Reshaping a minibinder against a Bacillaceae cupin

The target is a cupin from Bacillaceae: MEILLPTKGYPKRSIEEMESNWIVRQKQLTSQNGQPVRSFTLIGDTTGQFPGAEGFITDPHDFQLSKYCLAANAKTDFQKHDYVTALFSISGKWRVYWGNEFNEIDGELELDQWDLISIPEGVWYGYENIDCKEGWMFKIKENHEIEPK

The starting design is a 71-residue minibinder: MKEIDIVLKVSEDASDDEILAKAIYAILKVAKEKGATEGVFELNGKEILVKLYGFDKEPKPIPIKIRIEKR

Co-folded model of the target and the binder:
Amino acid sequence: MEILLPTKGYPKRSIEEMESNWIVRQKQLTSQNGQPVRSFTLIGDTTGQFPGAEGFITDPHDFQLSKYCLAANAKTDFQKHDYVTALFSISGKWRVYWGNEFNEIDGELELDQWDLISIPEGVWYGYENIDCKEGWMFKIKENHEIEPK
Amino acid sequence: MKEIDIVLKVSEDASDDEILAKAIYAILKVAKEKGATEGVFELNGKEILVKLYGFDKEPKPIPIKIRIEKR
């Protein structure tokens, strides 16, 4: 089976260039415990979320992709989305937990390097870097269909 | 014994992040359709084994193998 993803027309851009563009934006501290979080868009910002920056890959996809760097012990707020989210561990050790809007935890998993978890829409979840050093992950947001209903 | 083979075509100058992201998304799409819970591919001479966890699936023993071709 062959899966073809758009590969033509992508601007060549390094992570260092994206980090520089990140610096001109307001810091995004989403950690409950005040630990730094850095976010880099790789696929999917075709509008104005990052003025003047479109990410590495500018062709339309049916998903959005960001790379995140979380400091040791950084823990996100509990969050819920109307789209499917996937989390992929590039480095670090992660605790991913889910529950309901009243902060009641229904379950959790640990992700090691290269582990991937898919979180359905409507599920409250959070994640925490439980390693002793900063960790890197991808966050993938499944878009709604490109063509309207 | 059985496996799901995927050919992932990327540009010659694709970065490691781009290749990795596209491989992961291919795994997600096929896992949703076929129920597979593992993917394997090679990047820079290193084999990367991806284990997929979800809320509503039992693991299935059918791996997804991704071969990366540059264009």

Every structure and every effect on binding described here comes from computation, not experiment.

The first variant, K9R/V50S, is predicted to bind far more loosely than the starting design. Originally, binder K9 forms a salt bridge with target E2 and touches L4, while binder V50 rests against the target's F88 and L116. The variant cannot be placed reliably on the target. Putting a polar serine on that hydrophobic patch is a plausible cause, though the arginine may contribute.

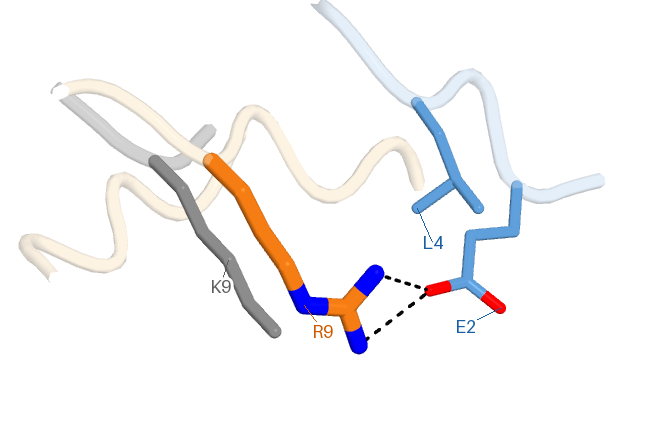
K9R beside target E2 and L4, with the old side chain in gray, the new one in orange and target residues in blue. In every panel, a dashed line is a polar contact in that particular model; only those that persist from model to model count as bonds in the text.

Should the binder carry D17R/L49M/L52A, its predicted affinity falls steeply. Again no dependable binding position emerges. Binder D17 had paired with target K67, so arginine would replace an attraction with a repulsion, and alanine shortens a side chain that lay against target L116.

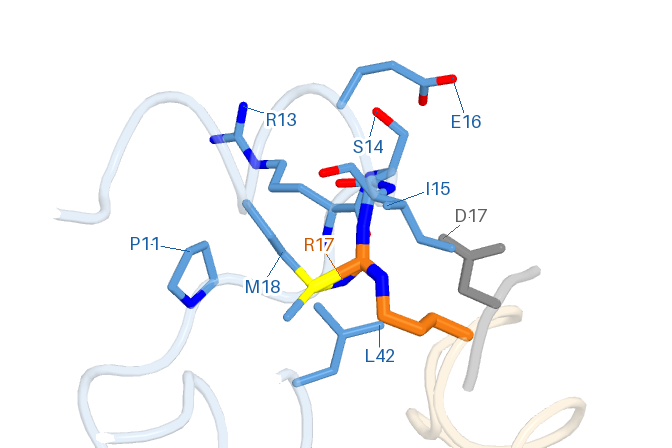
D17R with nearby target residues, including R13, M18 and L42.

Applied to the starting design, S11T/D13Y/L52F strongly disfavors modelled binding. Binder D13 had touched target K12, whereas the tyrosine only grazes R13. The phenylalanine still meets target L116, but binder L20 and L28 lose target W114 and I140, respectively, hinting that the added bulk disturbs how the helix sits.

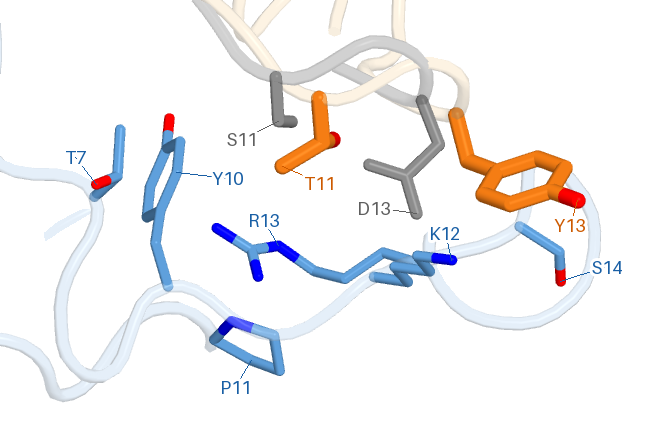
D13Y and S11T with target residues including Y10, K12 and R13.

With A21G/K51R, the binder is expected to hold the target more avidly, and this becomes the working design. Glycine gives up most of the helix alanine's contact with target L65 and F138, while arginine keeps the backbone hydrogen bond to target L116. These contacts do not explain the gain.

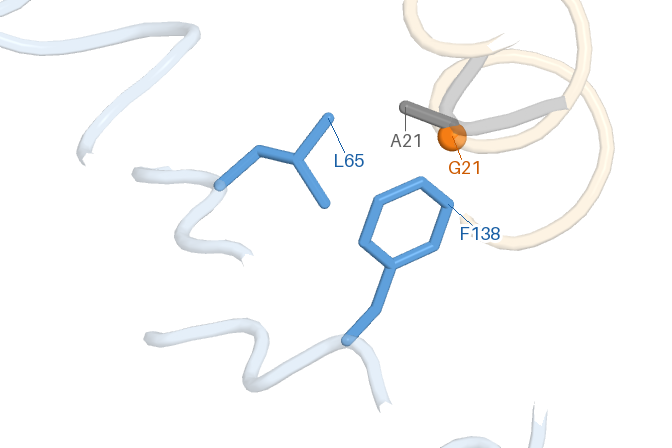
A21G next to target L65 and F138.

If the working design undergoes V7L/Y53V/K57N, its complex is predicted to form about as readily, so the substitutions are not kept. Valine retains the tyrosine's contacts with target L109 and I117 and its backbone bond to L116, but loses D115 and the bond to S118. Binder position 7 also loses a backbone bond to target I3. The ring at 53 seems dispensable in this combination.

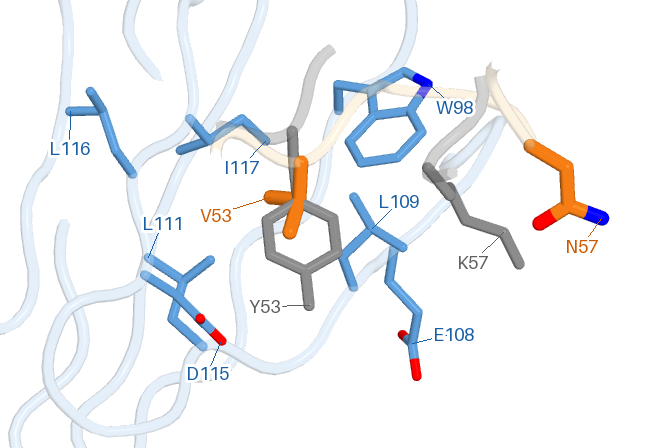
Y53V and K57N with target residues including W98, L109, D115 and I117.

The computed verdict on Y25F/K32R/G54L is improved binding, and all three join the working design. In the helix, phenylalanine meets the same target residues as tyrosine did (D62, F63 and E142), and arginine preserves the salt bridge to target E142. The loop leucine only brushes target S118, although neighboring binder Y53 now reaches target L111. With so little changed, the source of the improvement is unclear.

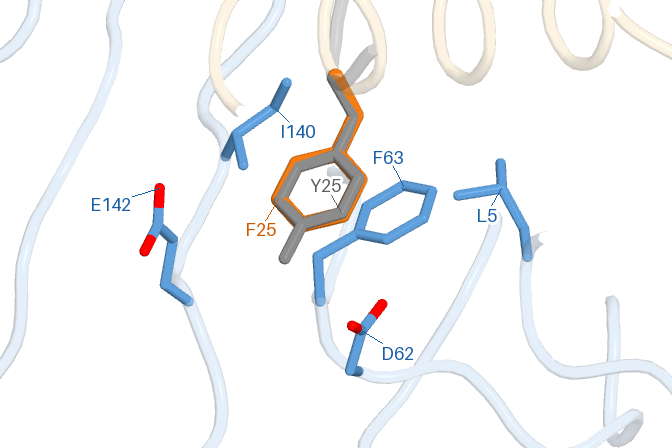
Y25F among target L5, D62, F63, I140 and E142.

V7F/D56W comes out as probably looser than the working design in the prediction. Both rings add contacts, the strand phenylalanine with target E2 and the loop tryptophan with target P120. The contacts leave the decline unexplained, and show that touching more of the target need not help.

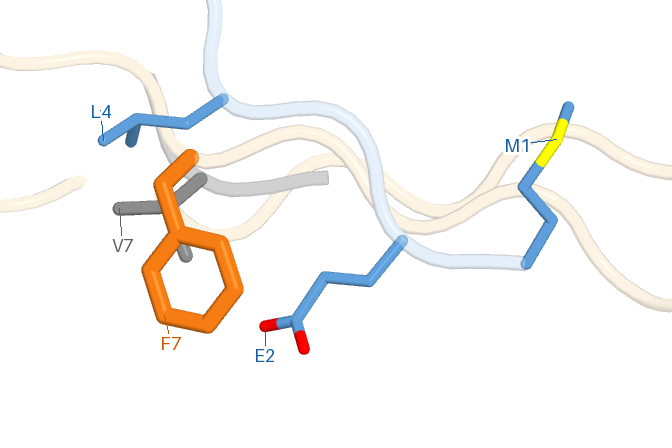
V7F beside target M1, E2 and L4.

Should the binder carry E18L/L28V/F55W, its modelled affinity falls. Leucine at 18 trades a salt bridge with target R13 for hydrophobic contacts with I15 and I43, and tryptophan at 55 spreads further across the patch around target W98 and P120. Valine at 28 keeps target L116 but no longer reaches A86 or I140. The helix's losses may outweigh the additions.

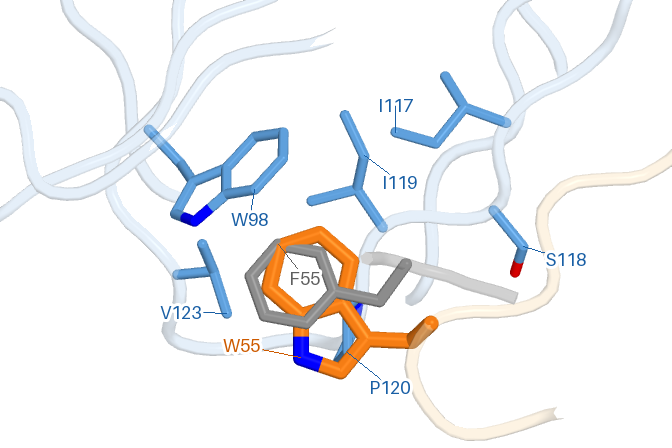
F55W with target W98, I117, S118, I119, P120 and V123.

Applied to the working design, D17Y/L54H/F55L is predicted to disfavor binding. Tyrosine gains target M18 and L42 but exchanges the salt bridge to K67 for a hydrogen bond, while leucine at 55 stays on target W98 and P120. The binder also shifts, bringing its E18 near the similarly charged target D59. Poorer charge pairing is one possible reason.

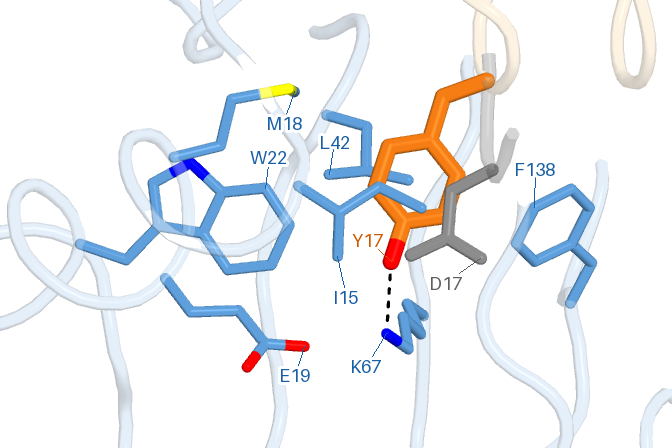
D17Y with target residues including M18, L42, K67 and F138.

With E18G/I24V, the model suggests the binder may well hold the target less avidly. Glycine drops the salt bridge to target R13 and the contact with I57. Valine remains against target F88, L116 and I140 but falls short of F138. Either loss could matter, and another glycine may also make the helix less stable.

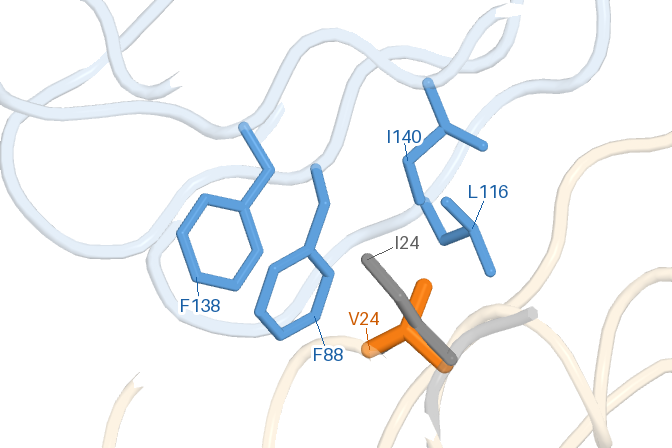
I24V facing target F88, L116, F138 and I140.

If the binder undergoes L49W/L52N, the complex is expected to form about as readily, and the working design stands. Position 49 hardly reaches target W114 with either side chain. Asparagine at 52 loses target I117 but keeps L116, so this strand position can apparently accept a neutral polar residue.

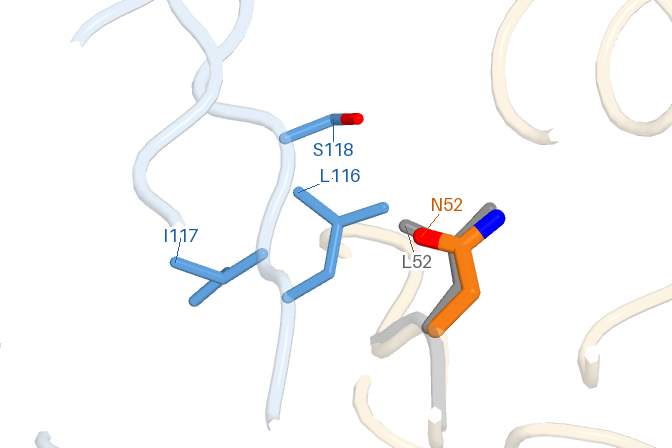
L52N alongside target L116, I117 and S118.

The verdict on D5F/L20F/F55D is greatly reduced predicted binding. Position 5 loses its backbone bond to target M1, and although phenylalanine at 20 adds target W114, binder L28 lets go of target A86 and I140. Aspartate at 55 leaves target W98 and scarcely meets P120, suggesting that a small charged group suits this nonpolar patch poorly.

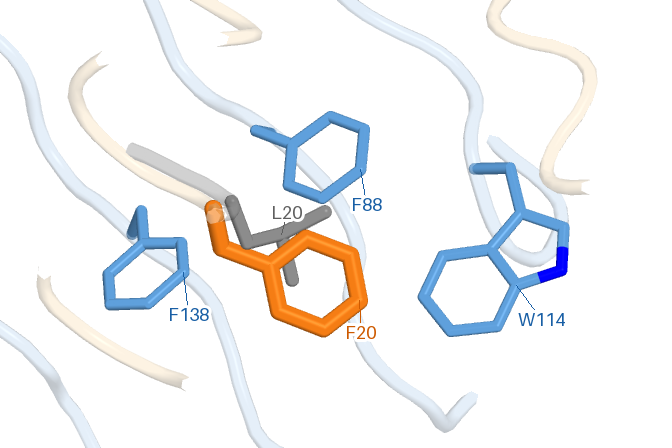
L20F with target F88, W114 and F138.

I6V/L52D is computed to be far looser than the working design. Valine at 6 loses target I3. Aspartate at 52 keeps target L116 but not I117, and binder Y53 loses its backbone bond to target S118. Since the similarly sized asparagine was tolerated, a charge beside the paired strands is a reasonable suspect.

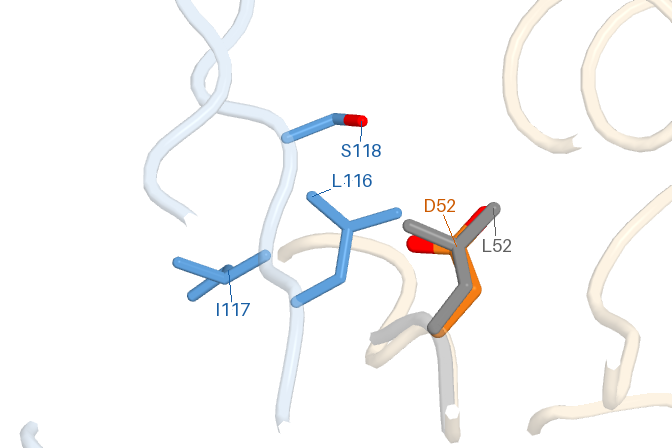
L52D alongside target L116, I117 and S118.

Should the binder carry V7F/V50F, its expected affinity drops sharply. Phenylalanine at 7 touches target E2 but loses the backbone bond to I3. At 50, the ring abandons target F88 and L116 and merely skims W114. Together with the earlier serine variant, this suggests that position 50 needs a side chain both compact and hydrophobic.

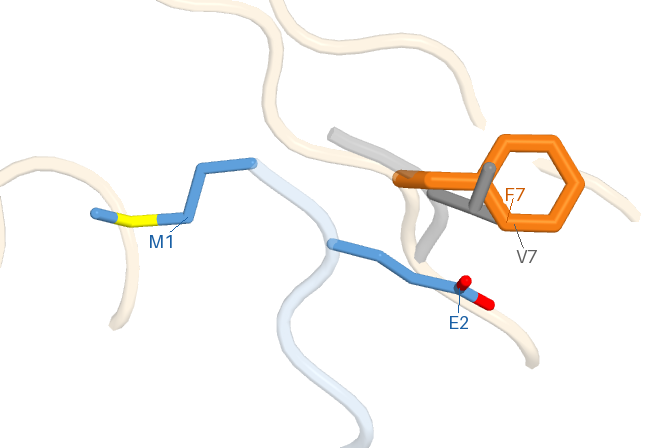
V7F beside target M1 and E2.

Applied to the working design, L8H/D56S heavily disfavors predicted binding. Binder L8 had only grazed target L5, D56 had no lasting contact, and neither replacement finds one. Elsewhere, binder L28 loses target I140 and binder D17 gains target L42. These small changes do not account for so large a drop.

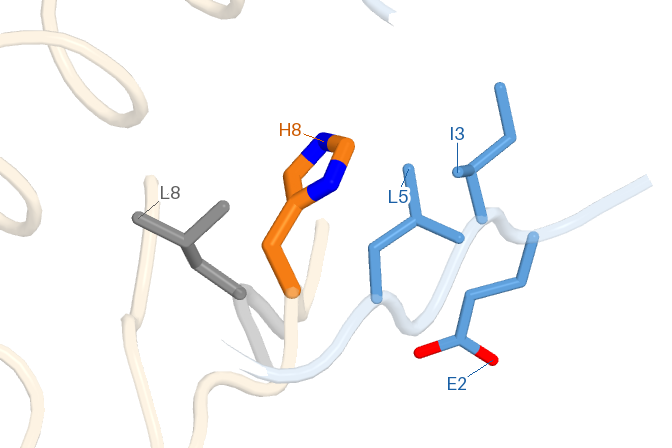
L8H near target E2, I3 and L5.

With L28V/F55Y, the binder is predicted to hold the target far less avidly. Tyrosine keeps target W98 and P120 and adds V123 and a backbone bond to S118. Valine again loses target A86 and I140. Its short, branched side chain may fit this helix position badly, though both variants containing it also alter position 55.

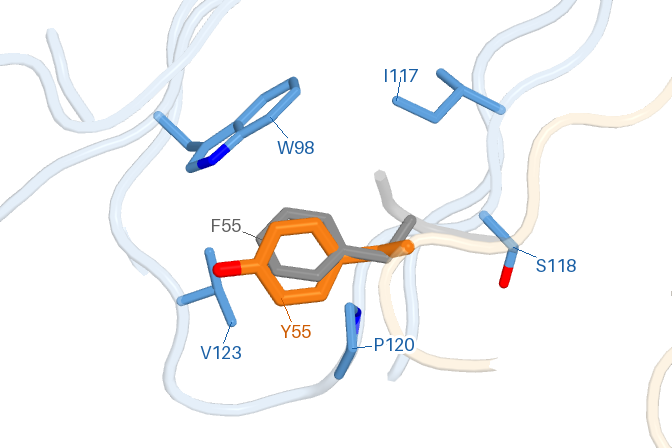
F55Y with target W98, I117, S118, P120 and V123.

If the binder undergoes L28N/L52V, its modelled complex forms more readily, and both substitutions are kept. Asparagine gives up target L116 and I140 but stays against A86 and hydrogen bonds to S118 and E142. Valine at 52 keeps target L116, and binder R32 gains target V84 and S118. Unlike valine at 28, asparagine seems to repay the lost packing with polar bonds, although its effect cannot be separated from that of L52V.

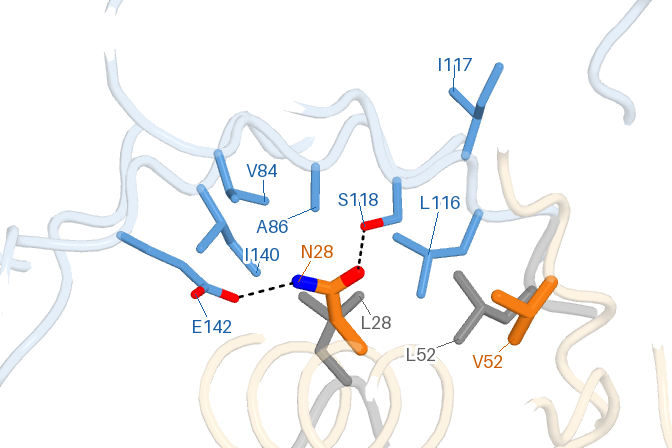
L28N and L52V with target residues including A86, L116, S118 and E142.

The best design overall carries A21G/Y25F/L28N/K32R/K51R/L52V/G54L and is predicted to bind far better than the start: MKEIDIVLKVSEDASDDEILGKAIFAINKVAREKGATEGVFELNGKEILVRVYLFDKEPKPIPIKIRIEKR

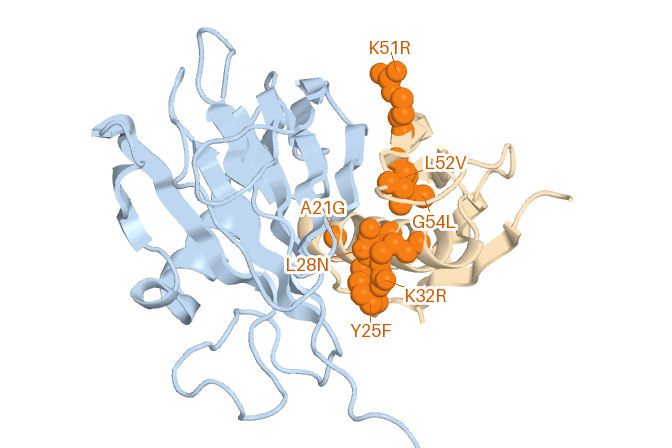
The final complex, with the target in pale blue, the binder in pale orange and side chains that differ from the start as orange spheres.

Against this cupin, the predictions favor a binder that pairs a strand with target residues 114 to 118 and lays a helix over the adjacent hydrophobic surface. On that strand, binder R51 and Y53 supply backbone hydrogen bonds, and R51 also forms a salt bridge with target D115 in the final model. Position 50 is best compact and hydrophobic, against target F88 and L116, while 52 accepts uncharged, medium-sized valine, leucine or asparagine. Just beyond, binder F55 covers target W98 and P120.

On the helix, the predictions favor hydrophobic L20, I24 and F25 over the target's F63, F88, F138 and I140, flanked by polar partners. At one end binder D17 pairs with target K67, and at the other binder N28 and R32 engage target S118 and E142.

Because every variant combines substitutions, the warnings are inferences. The predictions argue against removing the acid at 17, putting valine at 28, putting serine or phenylalanine at 50, making 52 tiny, aromatic or negatively charged, and replacing F55. They also give no support to adding large rings simply to touch more of the target.